# Designing a nanobody against a C39 peptidase domain

The target is a cysteine peptidase family C39 domain-containing protein from Fundidesulfovibrio agrisoli.

Target sequence: MTQFQLNSGLICYVLVARHFHEDITPESLVHKYSIVESNLDPSVLVRIAREGGFKCKMATLDWKKLFRVGEAFPIIARFNDGRYVILSGVRGEAQSGDVALIDPSSGNYQFQFYTREQLEAAWSGQAMMI

Starting nanobody, numbered sequentially rather than by an antibody scheme: EVQLQASGGGLVQPGGSLRLSCAASGITFSDYAMSWYRQAPGKQREVVATIFSSGFAFYQDSVEGRFTISRDMAKNTVYLQMNSLKPEDTAVYFCNADLGGSNRREYWGQGTQVTVSS

Every structure and binding outcome here is a prediction, with no experimental measurement behind it.

## S53R

Does the S53R variant lose affinity for the target? Yes, it is predicted to bind more weakly than the reference, meaning the best design so far, here the starting nanobody.

The binder's S53, in CDR2, has no lasting contact with the target. With arginine there, the complex cannot be modelled reliably. The long, charged side chain may be hard to accommodate, though the contacts reveal no cause. The reference stays.

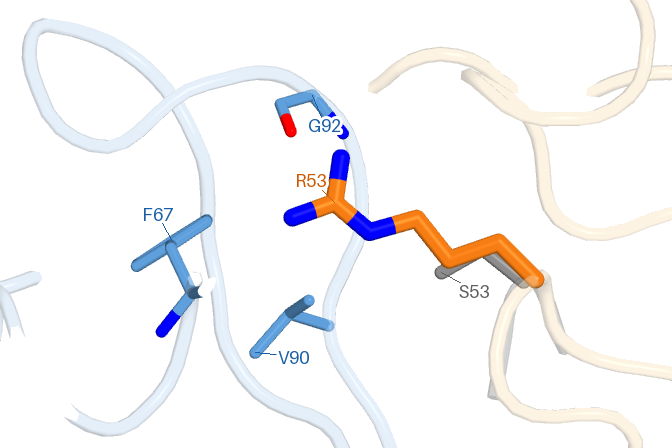
S53R is overlaid on the reference pose near target F67, V90 and G92, with the old side chain gray, the new one orange and target residues blue. Dashes in these pictures mark polar contacts in a single prediction; only those that persist from model to model count as bonds in the text.

## F52Y and S54Q

Does the variant with F52Y and S54Q hold the target more tightly? Seemingly not; its predicted grip loosens.

In CDR2, F52 lies against target S88, G89, A100 and F111, while S54 rests on target F73. The variant has no dependable pose. Tyrosine's hydroxyl may suit that largely nonpolar patch poorly, but glutamine could also be responsible. Neither is kept.

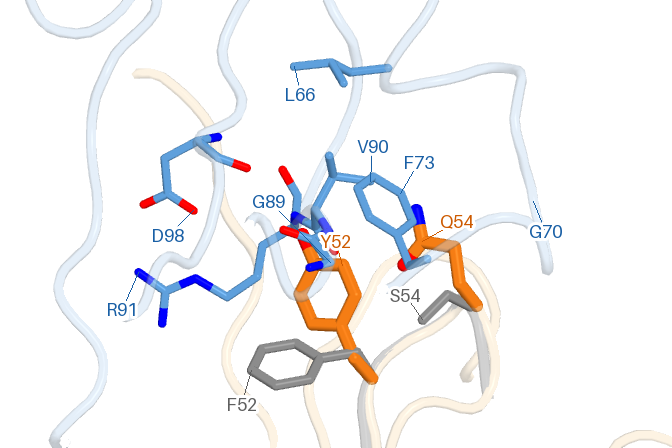
F52Y and S54Q are overlaid on the reference pose near target F73, G89, V90 and R91.

## S54V and S102Y

What do S54V and S102Y do to affinity? They lower it, according to the prediction.

Valine removes the hydroxyl from the CDR2 serine beside target F73. Tyrosine adds a large ring in CDR3, where S102 forms a backbone-to-backbone hydrogen bond with target S96. The resulting pose is too uncertain to show which change matters, and both are dropped.

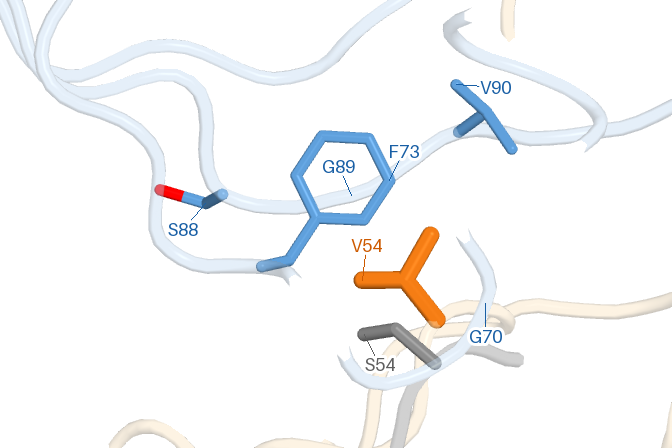
S54V is overlaid on the reference pose near target F73, S88 and G89.

## G100H

Does the G100H variant lose affinity? Yes, a loss is predicted.

G100, in CDR3, only brushes target R91, S96 and D98, and the histidine variant finds no convincing pose. A bulky ring so close to the backbone may fit poorly in this version of the loop. The reference is unchanged.

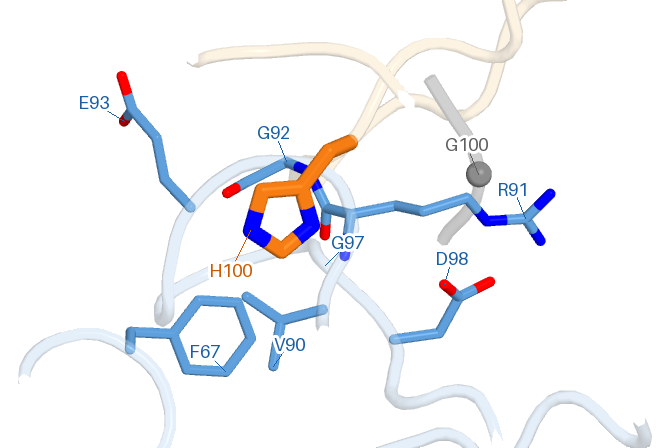
G100H is overlaid on the reference pose near target R91, G92 and D98.

## F58I

Does the F58I variant hold on more tightly? Seemingly yes, and the predicted gain is large.

F58, in CDR2, sits against target I102 and F111. Isoleucine keeps I102 but trades F111 for helix residue L15 and loop residue Y109. Elsewhere, binder V47 meets target N108, binder E64 meets target R18, and binder D98 meets target F111. The binder's S54 loses its packing against F73, and its S102 loses the bond to S96.

A smaller, branched hydrophobic side chain probably lets this face of the nanobody settle more favorably. F58I becomes the reference.

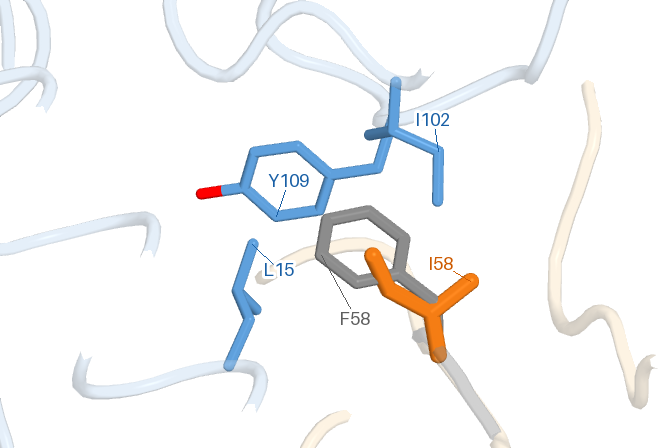
F58I is shown with target L15, I102 and Y109, the old binder overlaid on the new pose.

## D98R

What does D98R do to affinity? It lowers predicted affinity sharply.

The binder's D98, in CDR3, forms a salt bridge with target R91 and touches target F111 and F113. Arginine reverses the charge, and no reliable pose remains. In this reference, the likely cost is exchanging an attraction to R91 for a repulsion. The replacement is set aside.

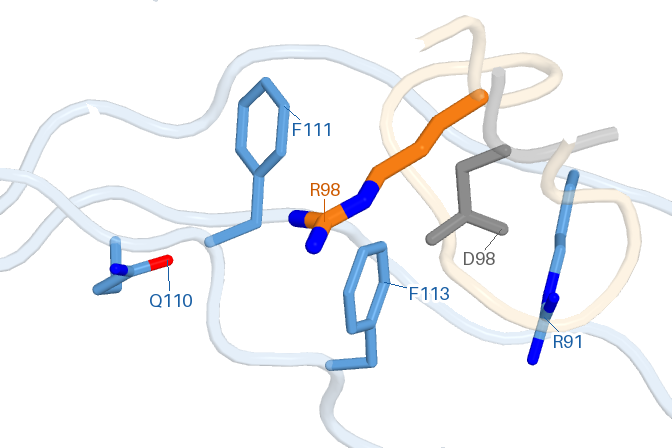
D98R is shown with target R91, Q110, F111 and F113.

## S54R

Does the S54R variant lose affinity? Yes, it is computed to bind less well.

The binder's S54 now only grazes target F73 and S88. Arginine reaches target G70 and E71 instead, but makes no salt bridge with the glutamate. These contacts may not repay the cost of restraining a long, flexible side chain. Serine stays.

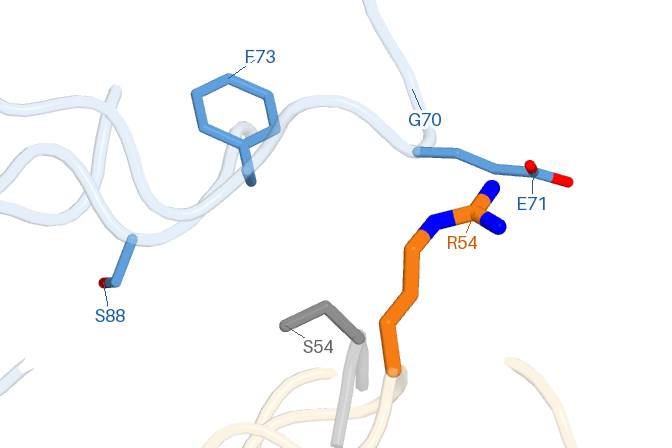
S54R is shown with target G70, E71, F73 and S88.

## A33L and L99S

Does the variant with A33L and L99S grip more tightly? Seemingly not; its predicted hold is far weaker.

A33, in CDR1, lies against target F111, and L99, in CDR3, lightly touches target R91. The variant cannot be placed with confidence. Leucine might crowd F111, or serine might remove hydrophobic bulk that supports CDR3. The effects cannot be separated, and neither replacement is kept.

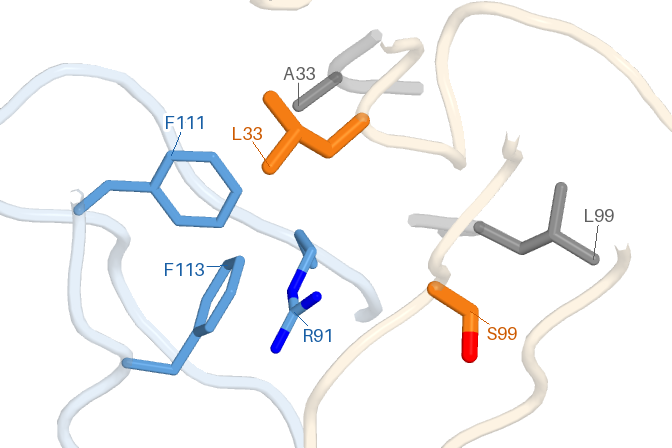
A33L and L99S are shown with target R91, F111 and F113.

## F52L and L99Y

What do F52L and L99Y do to affinity? Together they reduce it in the model.

At binder position 52, leucine retains target S88, A100 and F111 but exchanges I102 for G89. At 99, a glancing touch on target R91 gives way to packing and a backbone hydrogen bond with target G92.

The whole pose shifts. Binder S54 gains target F73, and binder F56 gains I102 and F111. However, binder A33 leaves F111, and framework residues Y37 and V47 lose a hydrogen bond to Q110 and a contact with N108, respectively. The losses along this target loop plausibly outweigh the gains. The reference stands.

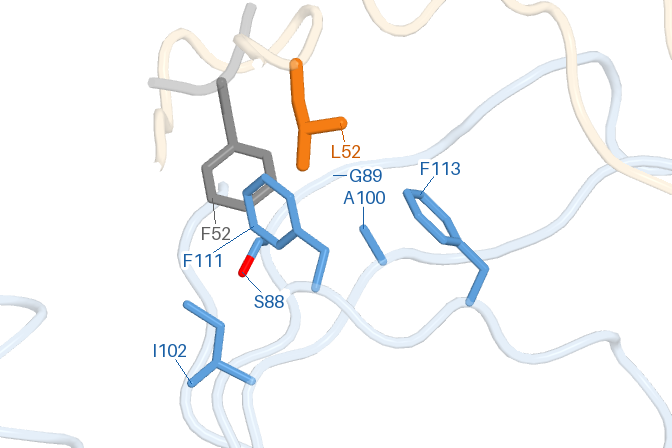
F52L is shown with target S88, G89, A100, I102 and F111.

## G55A and G100E

Does the variant with G55A and G100E lose affinity? No, predicted affinity is about the same.

In CDR2, alanine skims target H19 just as glycine does. In CDR3, glutamate turns a faint contact with target R91 into packing, without forming a salt bridge. Position 100 can therefore accept a side chain here, but the pair brings no clear benefit and is not adopted.

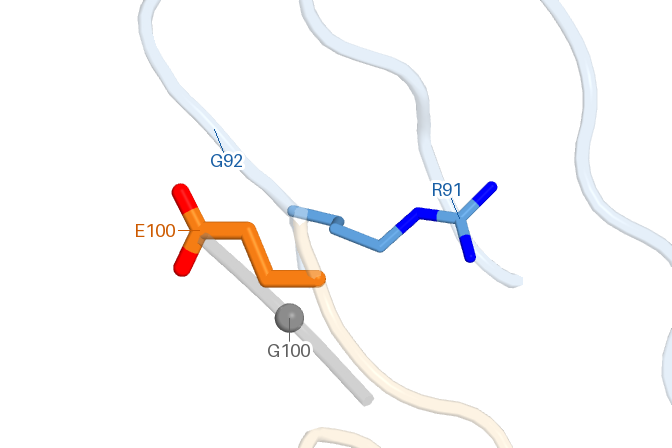
G100E is shown with target R91 and G92.

## A33V and S54N

Does the variant with A33V and S54N hold on more tightly? Seemingly yes; its predicted grip strengthens.

Valine at binder position 33 keeps the contact with target F111 and offers more nonpolar surface. At 54, asparagine replaces serine's light touches on target F73 and S88 with a hydrogen bond to the F73 backbone. Its short amide may have a more suitable reach than glutamine or arginine, while offering a bond that valine's side chain cannot. Either replacement could account for the gain, and both enter the reference.

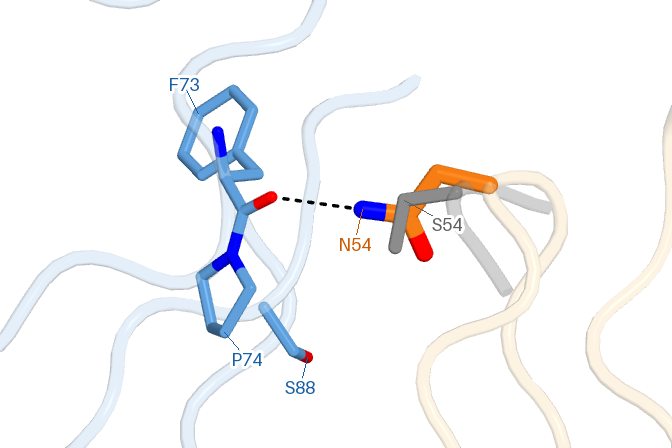
S54N is shown with target F73, P74 and S88.

## D98R and R104P

What do D98R and R104P do to affinity? They raise it, as modelled.

In this reference, binder D98 touches target F111 and F113 but no longer forms the salt bridge with R91. Arginine keeps the aromatic contacts and adds a hydrogen bond to the F111 backbone. Binder V33 gains target F113, and binder N54 switches its hydrogen bond to the backbone of target S88. Position 104, also in CDR3, makes no persistent contact as arginine or proline.

Why does D98R fare differently now? There is no salt bridge left to lose, and R104P removes a positive charge and may stiffen the loop. A33V and S54N are also present, so the cause remains uncertain. Both new replacements are carried forward.

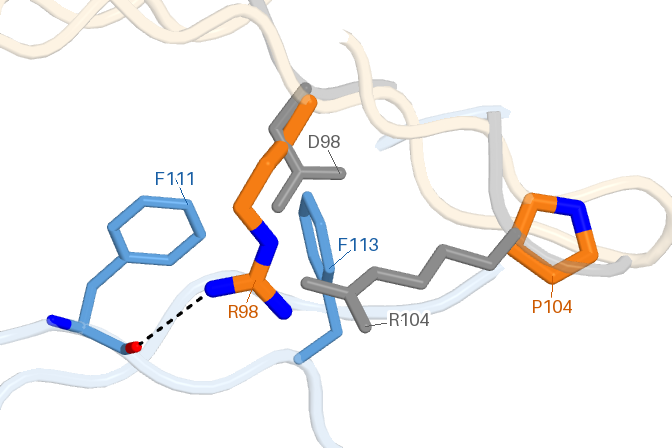
D98R and R104P are shown with target F111 and F113.

## V33E and R98F

Does the variant with V33E and R98F lose affinity? Yes, the predicted loss is large.

The binder's V33 and R98 both lie against target F111 and F113, and changing them leaves no trustworthy pose. Glutamate brings a negative charge to a hydrophobic contact, while phenylalanine cannot make arginine's hydrogen bond to the F111 backbone. Either could be costly, and the reference is retained.

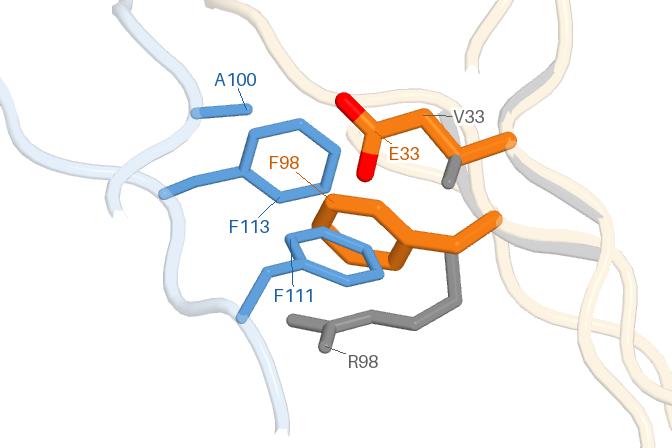
R98F and V33E are overlaid on the reference pose near target A100, F111 and F113.

## F56Q and Y59Q

Does the variant with F56Q and Y59Q grip more tightly? Seemingly not; it is predicted to bind far more weakly.

F56, in CDR2, nestles among target H19, P74, I86 and S88, whereas nearby Y59 only grazes target Y109. With glutamine at both, the placement becomes unreliable. Losing the well-packed F56 ring is the likelier cause, though Y59Q may contribute. Both aromatic residues stay.

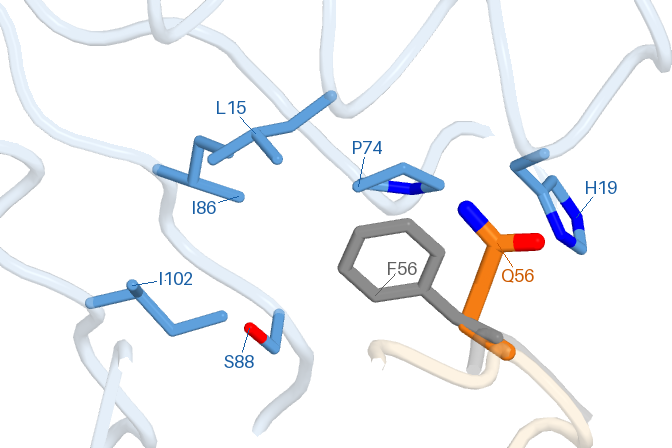
F56Q is overlaid on the reference pose near target H19, P74, I86 and S88.

## F52Y and L99S

What do F52Y and L99S do to affinity? They are predicted to lower it greatly.

Binder F52 contacts target S88, A100, I102 and F111, and binder L99 now rests firmly against target R91. The variant yields no credible pose. Both replacements make these contacts more polar, and each also appears in an earlier weakened variant, although neither is tested alone. The reference is kept.

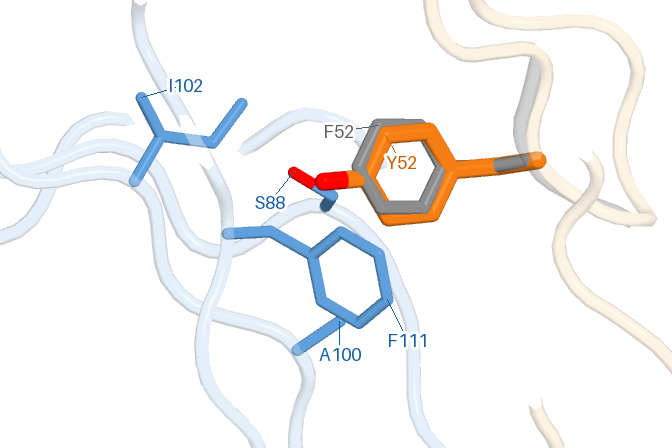
F52Y is overlaid on the reference pose near target S88, A100, I102 and F111.

## What this target wants from a binder

The best design carries A33V, S54N, F58I, D98R and R104P. It has a confidently modelled interface and is predicted to bind far better than the starting nanobody.

Its sequence is: EVQLQASGGGLVQPGGSLRLSCAASGITFSDYVMSWYRQAPGKQREVVATIFSNGFAIYQDSVEGRFTISRDMAKNTVYLQMNSLKPEDTAVYFCNARLGGSNPREYWGQGTQVTVSS

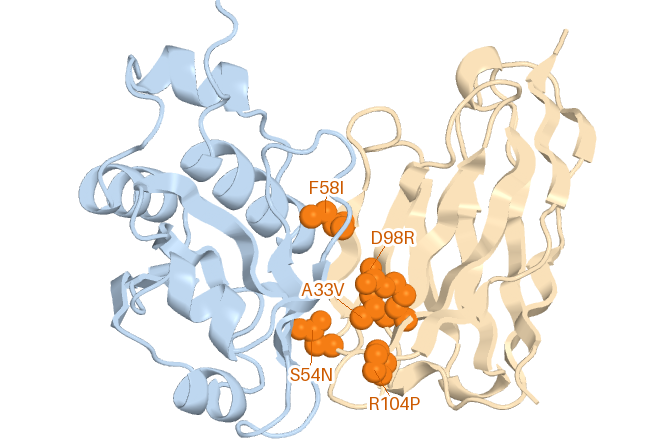
The final complex has the target in pale blue, the binder in pale orange and the side chains that differ from the start as orange spheres.

The predictions favor a hydrophobic CDR2 face: F52 over target S88, A100, I102 and F111, F56 among H19, P74, I86 and S88, and the smaller I58 against L15, I102 and Y109. Of the kept replacements, only F58I shows its benefit in isolation.

Around target F111 and F113, they favor a compact nonpolar residue at binder position 33 and, with P104 in this background, an arginine at 98 that bonds to the target backbone. A short amide at 54 suits the backbone of target S88. In CDR3, L99 covers target R91, and G101 bonds through its backbone to target D98. The framework contributes too: Y37, V47, Q60 and D61 engage the target's N108–Q110 loop, and E64 meets its R18.

The predictions argue against arginine at binder positions 53 and 54, histidine at 100, and reversing the charge at 98 while it still pairs with target R91. Less directly, paired replacements warn against changing F52 or L99, giving up the ring at 56, or placing leucine or glutamate at 33.